The binder covered a patch on a YunG family protein from Bacillales where hydrophobic side chains of the N-terminal helix lay beside a polar loop and a stretch rich in acidic residues.

Target sequence: MNNINHEKILKALFEAWSIESSSKWTVSNPASGQCGVTAIVIQEIFGGEIVRTKISDGAWHYYNEIHHRRYDFTESQFDVAPQYEDIRSTREEAFSDTNLDQYTYLIKSFKNALGMV

Starting binder, an 82-residue minibinder: VSAAAADADAVDEWSDEDLRSFLRFLYYYRYPGRSVSRLSPAEQLEFIERAIASGSAEELFGRIAPRALRRTRERLERLVRQ

Predicted complex (target, then binder):
Amino acid sequence: MNNINHEKILKALFEAWSIESSSKWTVSNPASGQCGVTAIVIQEIFGGEIVRTKISDGAWHYYNEIHHRRYDFTESQFDVAPQYEDIRSTREEAFSDTNLDQYTYLIKSFKNALGMV
Amino acid sequence: VSAAAADADAVDEWSDEDLRSFLRFLYYYRYPGRSVSRLSPAEQLEFIERAIASGSAEELFGRIAPRALRRTRERLERLVRQ
Repeated sequence: MNNINHEKILKALFEAWSIESSSKWTVSNPASGQCGVTAIVIQEIFGGEIVRTKISDGAWHYYNEIHHRRYDFTESQFDVAPQYEDIRSTREEAFSDTNLDQYTYLIKSFKNALGMV
Repeated sequence: VSAAAADADAVDEWSDEDLRSFLRFLYYYRYPGRSVSRLSPAEQLEFIERAIASGSAEELFGRIAPRALRRTRERLERLVRQ
């Protein structure tokens, strides 16, 4: 299964992302601050691994590896793409980047945007 | 309270950073895994002109797309002239 539909997923994420899933969200930069919560939600629905890389400020950036392919649905928040090291991570590590309210909002709104509800 | 529901009048107050962020997201949506920062301003302008002509950004950004695209085009036109 190498056919993750990036366009459909990113469109659904765009519709779902809001200030409720990240305090850094804006209309023009909707992926801002969304990486941990998005990586968790994507893994939960599509499977695969959560992976991470260090970014220039020393923080961890979380994203996904599905069927041996990298998917960083929040890459657009960065002016220049991170240097991806694809370090294996966990749900617990990615959850340190979010909270229960943000997660609960995003999983529900993303499923709704995908038509799964 | 999503980007799709945003008021088009708010786009008039966008900064250059907002316009750059809008361009990054729109480009990434079309070309996953590619970075708009590797394009010259002229190449970025060509992409924006195609998005305007096709109307494709409206599917994603709704009613803010025409104004956001025009403001982004104007910014890029200034950069190309420099």

The complexes were modeled rather than measured, and every binding outcome was a prediction drawn from them. The binder's second helix lay across the patch, reaching target L10 and F14 on the helix, S28 and P30 in the loop, and the stretch from D72 to D79. Each candidate was made from the baseline, the best design up to that point, and compared with it. All edits were in the binder.

S37D/E59V gave a large predicted loss. Loop position 37 only grazed target D79 and V80, whether serine or aspartate, and V59 still rested against target K11. Binder Y29 lost its hydrogen bond to target E7. The pair put a negative charge near an acidic target residue and removed one beside a lysine, so either edit could have been costly.

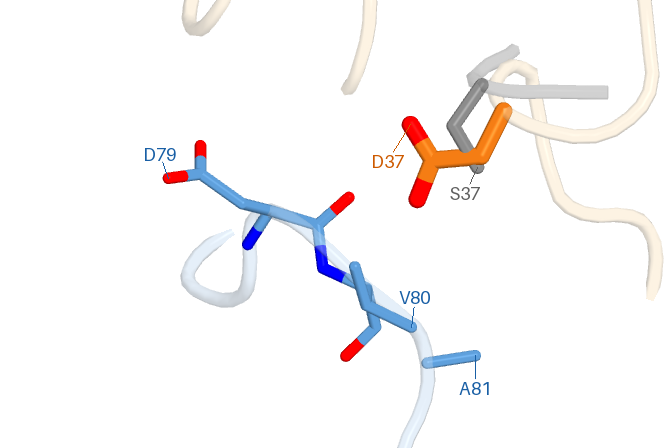
S37D with target D79, V80 and A81; in the close-ups the old side chain is gray, the new one orange and target residues blue. Dashes in these pictures mark polar contacts in a single prediction; the text follows the consensus of the predictions, so the two can differ.

S2T left predicted binding about the same, and the baseline was retained. The serine had brushed target F14, E15, W17 and W25, while the threonine brushed only E15 and W25. Contacts this faint, at the tip of the chain, probably contributed little.

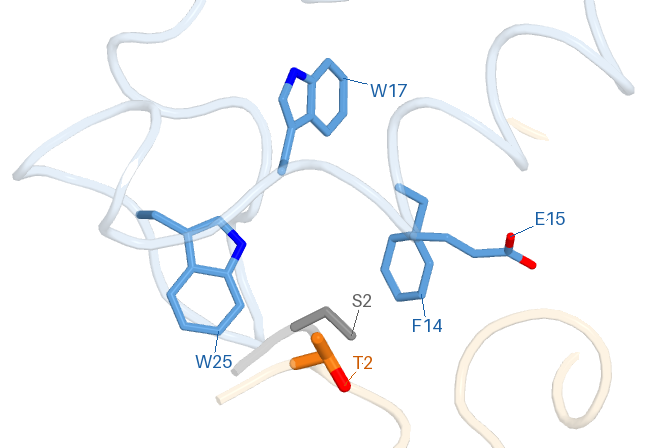
S2T with target F14, E15, W17 and W25.

Y29F/S35F was predicted to improve binding and became the baseline. On the second helix, F29 gave up the tyrosine's hydrogen bond to target E7 but stayed against E7, L10 and K11. In the following loop, S35 had hardly reached target D79, whereas F35 spread over E75, F78, D79, V80 and A81. The backbone of binder G33 also gained a hydrogen bond to target E75. The surface newly buried by the ring was a plausible source of the gain, although neither edit was tried alone.

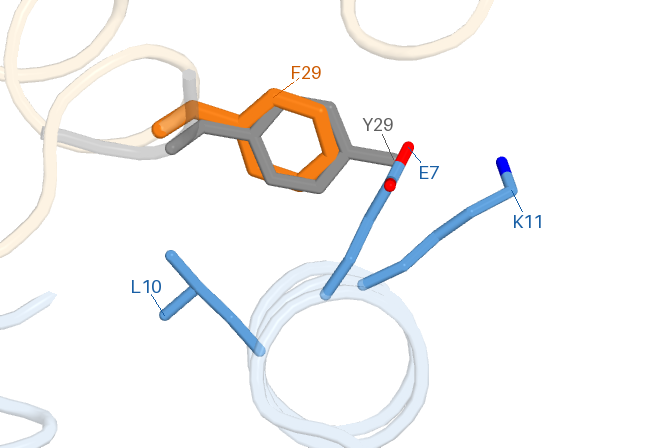
Y29F with target E7, L10 and K11.

With A10E, the design was far less likely to bind, by the model. Neither alanine nor glutamate at this position in the first helix kept any steady contact with the target, so the contacts did not explain the loss.

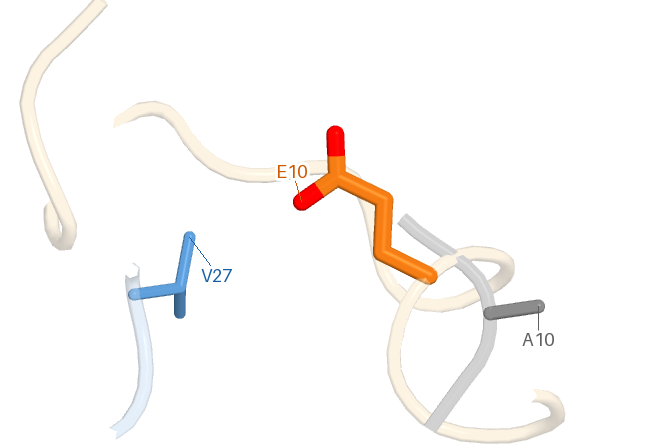
A10E with target V27.

S37V was predicted to bind much worse. In this baseline, the binder's serine made a hydrogen bond to the backbone of target D79. Valine, with no hydroxyl, merely skimmed D79 and V80, and the bond from binder G33 to target E75 disappeared too. The serine may have helped pin this loop to the target.

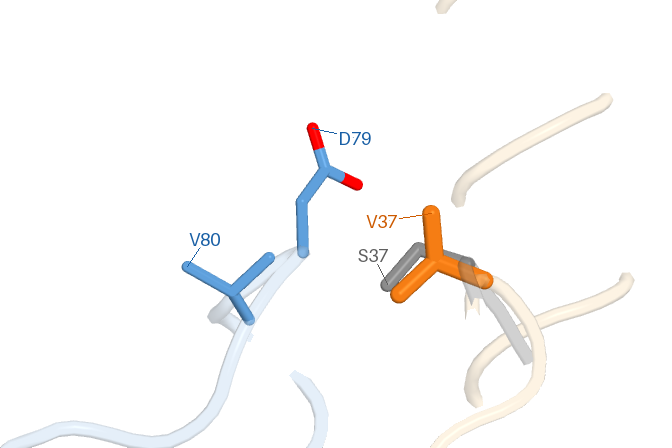
S37V with target D79 and V80.

L60P brought a large predicted loss. The proline still touched target F14, as the leucine had, but the second helix lost contacts, including that of binder S21 with target N29 and a backbone hydrogen bond between binder F22 and target S28. Proline lacks the amide hydrogen that a helix uses, so it may have distorted the fourth helix and disturbed its neighbors.

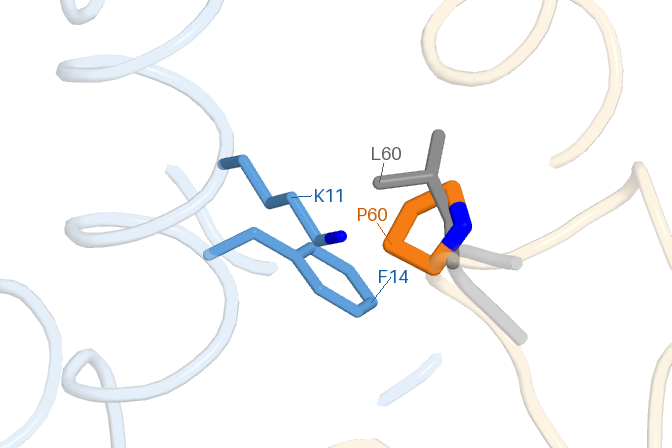
L60P with target K11 and F14.

F25Y was predicted to impair binding. In the middle of the second helix, the phenylalanine had nestled among target L10, F14, P30 and S76. Tyrosine exchanged L10 for W17, and nearby binder Y28 lost its hold on target H6. The added hydroxyl found no hydrogen-bond partner on the target, which suggested extra bulk with nothing in return.

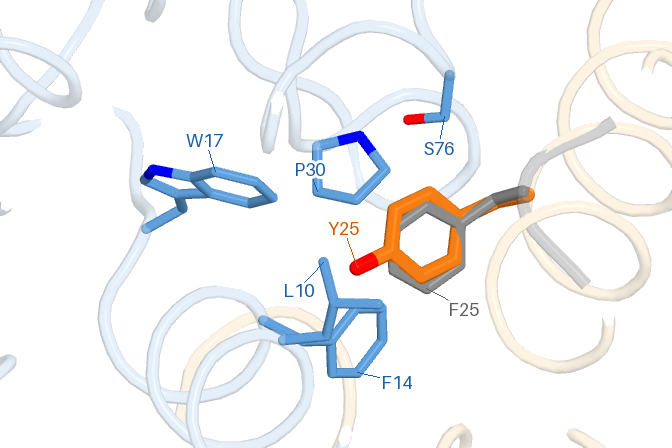
F25Y with target L10, F14, W17, P30 and S76.

R24E made binding far less likely, by the model. The arginine, on the second helix, had lain against target S76 and F78 and donated a hydrogen bond to the S76 backbone. With glutamate, the binder could not be placed reliably. A carboxylate cannot donate that bond, and it would probably be repelled by the target's acidic stretch.

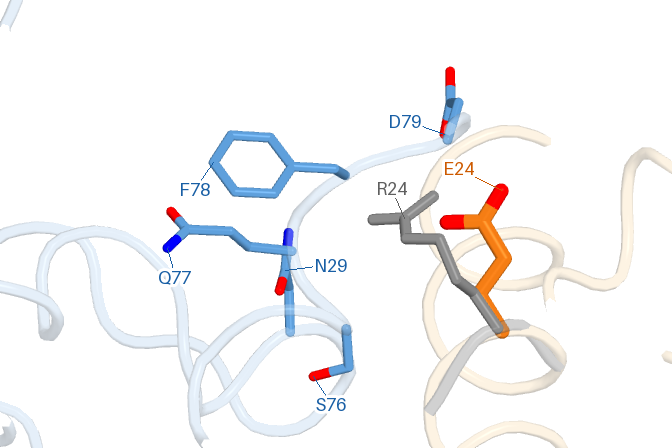
R24E with target N29, S76, Q77, F78 and D79.

For F25Y/F35L, the predicted loss was large. Of the target residues that F25 had touched, Y25 kept only P30 and S76. L35 reached target E75, V80 and A81 but not F78 or D79, and binder G33 lost its bond to E75. Since F25Y alone had cost less, replacing the broad ring at 35 with leucine probably added to the damage.

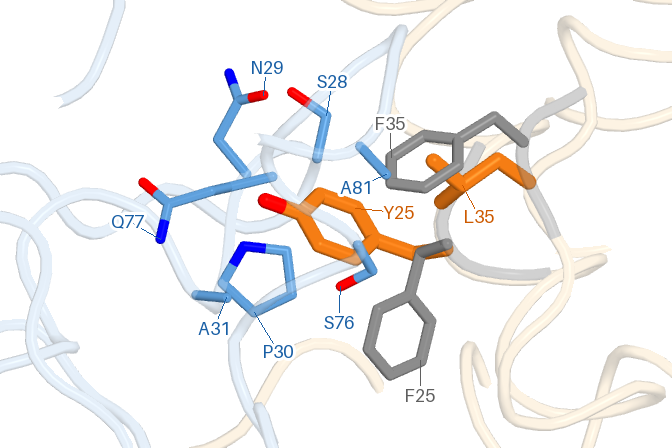
F35L and F25Y with target S28, N29, P30, A31, S76, Q77 and A81.

F25N produced a predicted gain and was carried forward as the baseline, joining Y29F/S35F. The asparagine let go of target L10 and P30 but stayed against F14, and it formed hydrogen bonds to N29, S76 and the backbone of S28. Next to it, binder R24 gained bonds to target N29 and the backbones of Q77 and F78, while binder F22 lost its backbone bond to target S28. A site that had held a hydrophobic ring thus appeared better served by a compact amide, able both to donate and to accept hydrogen bonds.

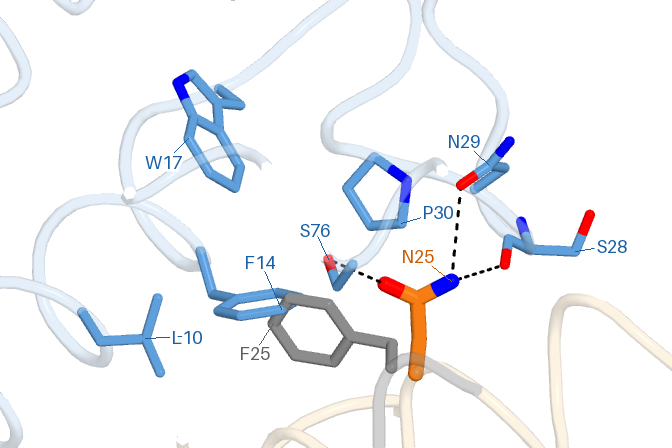
F25N with target L10, F14, W17, S28, N29, P30 and S76.

F22M made no real difference to predicted binding and was not adopted. F22, on the second helix, had only grazed target S28, whereas M22 restored the backbone hydrogen bond to it. A salt bridge also appeared between binder E59 and target K11. These additions apparently counted for little.

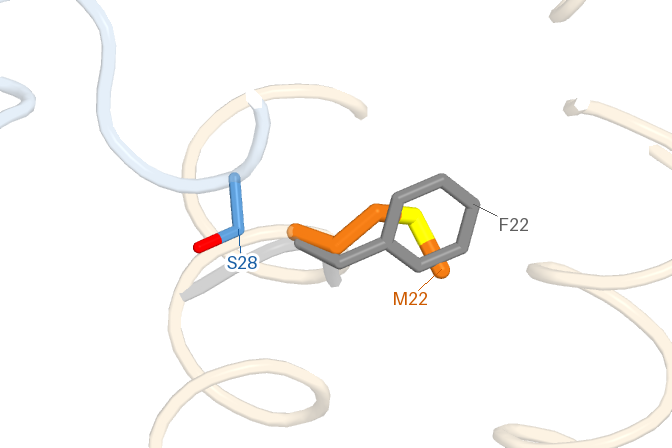
F22M with target S28.

Y28R was predicted to impair binding severely. The tyrosine, late in the second helix, had covered target L10, E75 and S76 and made a hydrogen bond to E75. Arginine kept those neighbors, formed a salt bridge with E75 and bonded to the backbones of target D72 and F73. However, binder R24 lost its bonds to target N29 and Q77, and binder F29 left target F14. The new polar contacts seemed to come at the expense of the fit along the helix.

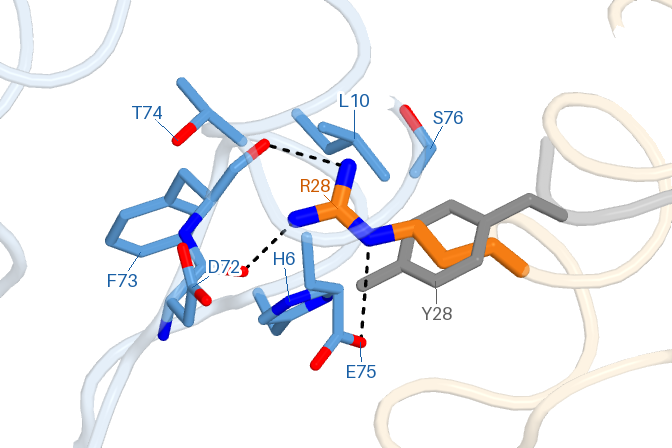
Y28R with target H6, L10, D72, F73, T74, E75 and S76.

After A6G, predicted binding was essentially unchanged, and the baseline stood. Removing the methyl group in this N-terminal loop ended its contact with target V27, while binder E59 gained a salt bridge to target K11. The alanine's contact looked dispensable.

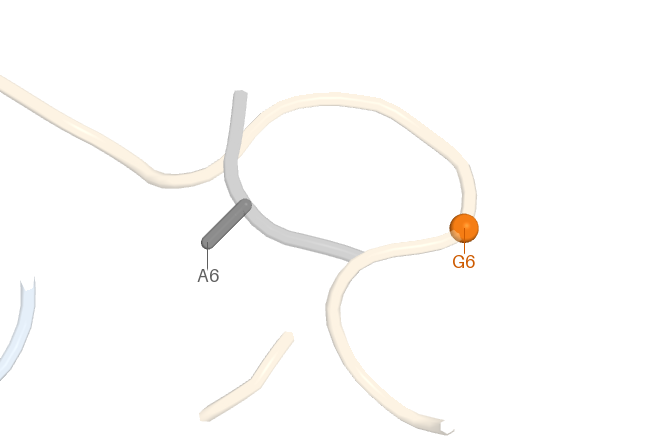
A6G, with the old binder laid onto the new pose and no target residue close enough to be drawn.

The Y28F/G33A candidate was predicted to bind far worse. F28 still covered target L10, E75 and S76 but lacked the hydroxyl that had bonded to E75, which now bonded to the backbone of binder A33. The binder shifted on the target, and its R24 lost bonds to target N29, Q77 and F78. Either the missing hydroxyl or a stiffer loop without glycine could have caused the shift.

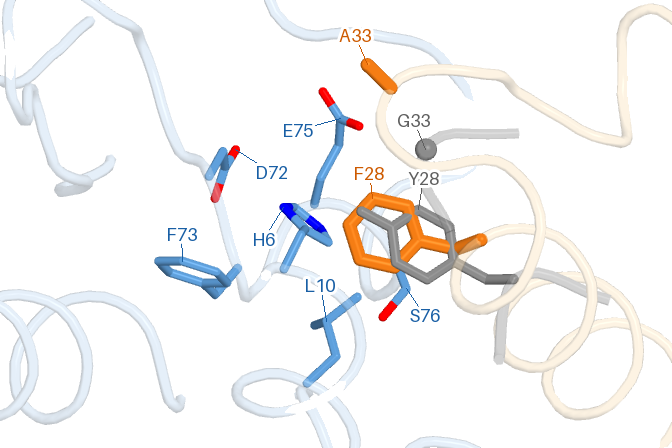
Y28F and G33A with target H6, L10, D72, F73, E75 and S76.

P32W/F35R led to a large predicted loss. In the loop after the second helix, P32 had sat against target L10, and F35 against E75, D79, V80 and A81. The edited binder had no dependable placement, so its contacts could not be read. A bulky indole in place of a rigid proline and a charge in place of a hydrophobic ring were both plausible causes.

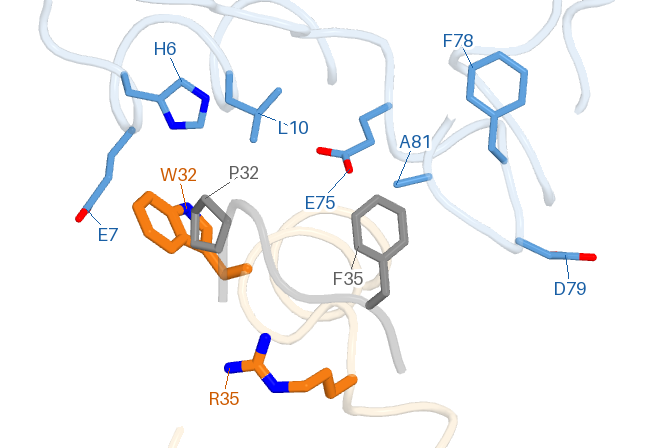
F35R and P32W with target H6, E7, L10, E75, F78, D79 and A81.

By the model, R24A/F35Y was much less likely to bind. Alanine only skimmed target S76, giving up the arginine's bonds to N29 and the backbone from S76 to F78. Y35 kept the ring's contacts, added target F78 and made a hydrogen bond to E75. The lost arginine was the likelier cause, though the pair did not separate the two effects.

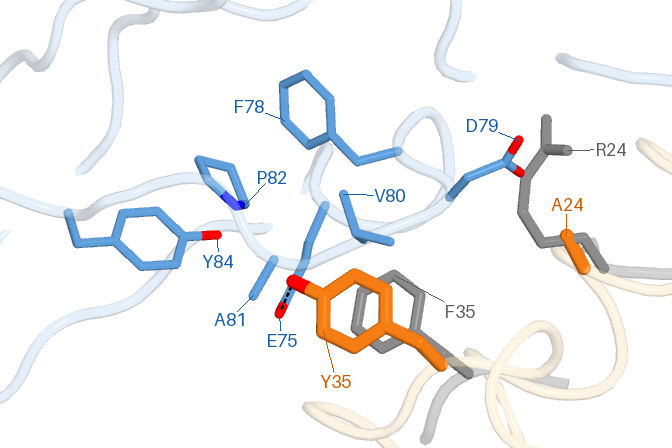
F35Y and R24A with target E75, F78, D79, V80, A81, P82 and Y84.

R24Y also came out as a large predicted loss. The tyrosine leaned on target D79 and reproduced none of the arginine's hydrogen bonds. Together with the glutamate and alanine variants, this suggested that bulk was not enough, and that the site needed arginine's reach and its positively charged, hydrogen-donating tip.

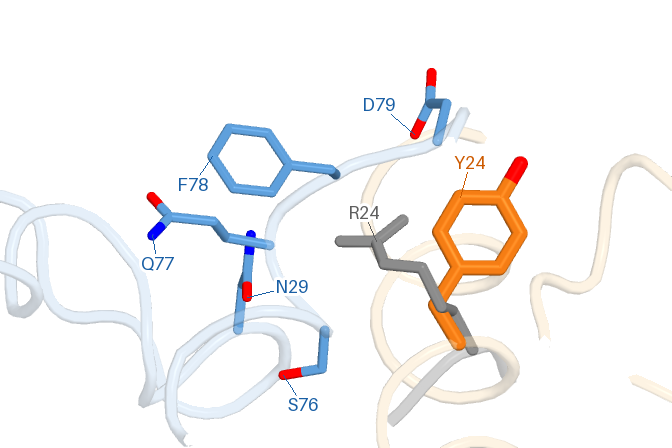
R24Y with target N29, S76, Q77, F78 and D79.

N25G was predicted to bind worse. Glycine made only glancing contact with target F14 and S76, and the asparagine's hydrogen bonds were gone. Binder R24 lost its bond to target N29, and binder Y28 its bond to target E75. The earlier gain at 25 therefore seemed to owe something to the amide itself, beyond removal of the ring, although glycine may also have loosened the helix.

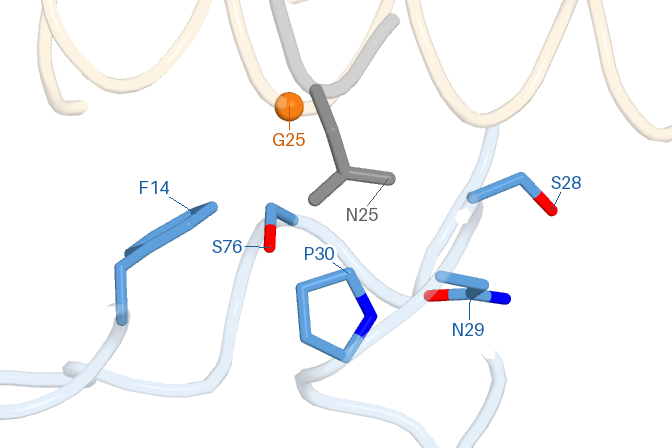
N25G with target F14, S28, N29, P30 and S76.

W14R/F61D was predicted to impair binding sharply. Binder W14, in a loop, had rested on target S28, and binder F61, in the fourth helix, on target V27. Neither charged replacement held a steady contact. The rings may have shielded this edge of the interface or supported the binder's fold, and their shares of the loss could not be separated.

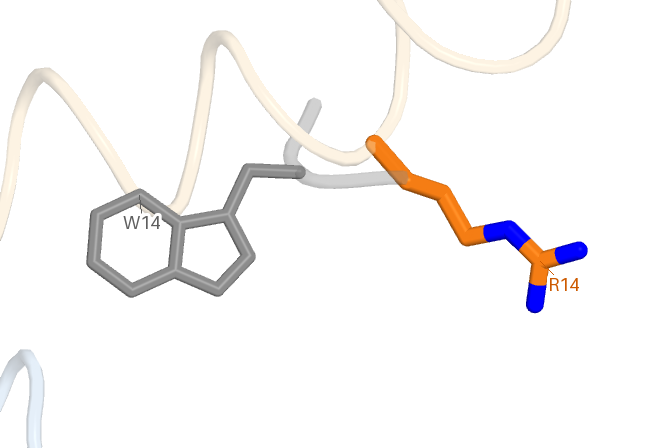
W14R, with the old binder laid onto the new pose and no target residue close enough to be drawn.

The best design overall carried F25N/Y29F/S35F. It was predicted to bind far better than the starting binder, and its interface was modeled with confidence.

Final sequence: VSAAAADADAVDEWSDEDLRSFLRNLYYFRYPGRFVSRLSPAEQLEFIERAIASGSAEELFGRIAPRALRRTRERLERLVRQ

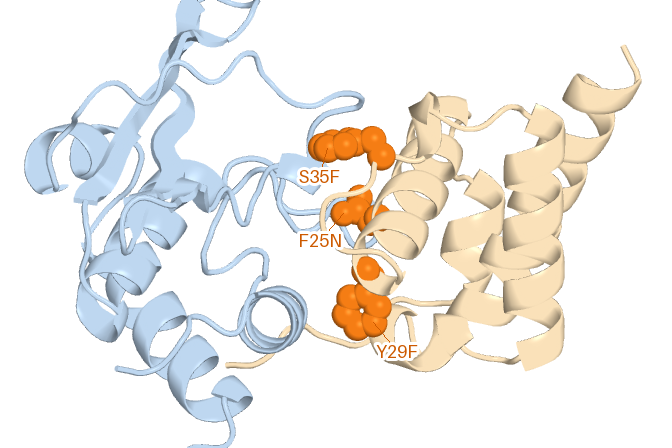
The final complex, with the target pale blue, the binder pale orange and side chains that differ from the start as orange spheres.

The predictions favored a polar center on the binder's second helix, surrounded by hydrophobic contacts. Arginine at 24 bonded to target N29 and the backbone from S76 to F78, while a small amide at 25 bridged target S28, N29 and S76. Tyrosine at 28 combined a ring over target L10 with a hydroxyl for E75. Phenylalanine at 29, against target K11 and F14, and at 35, over E75 and D79 to A81, were favored as a pair. Serine suited 37, where it bonded to the target's D79 backbone. Around the rim, binder P32, W14, L60 and F61 covered target L10, S28, F14 and V27 respectively, while binder positions 2, 6 and 22 tolerated the modest edits tried.

The predictions argued against replacing binder R24 or Y28, against tyrosine or glycine at 25, and against valine at 37, proline at 60 or glutamate at 10. Charges at 14 and 61, aspartate at 37, and leucine or arginine at 35 were also disfavored, though only in paired edits. New hydrogen bonds and salt bridges did not improve predicted binding when the network around binder R24 and N25 was disrupted.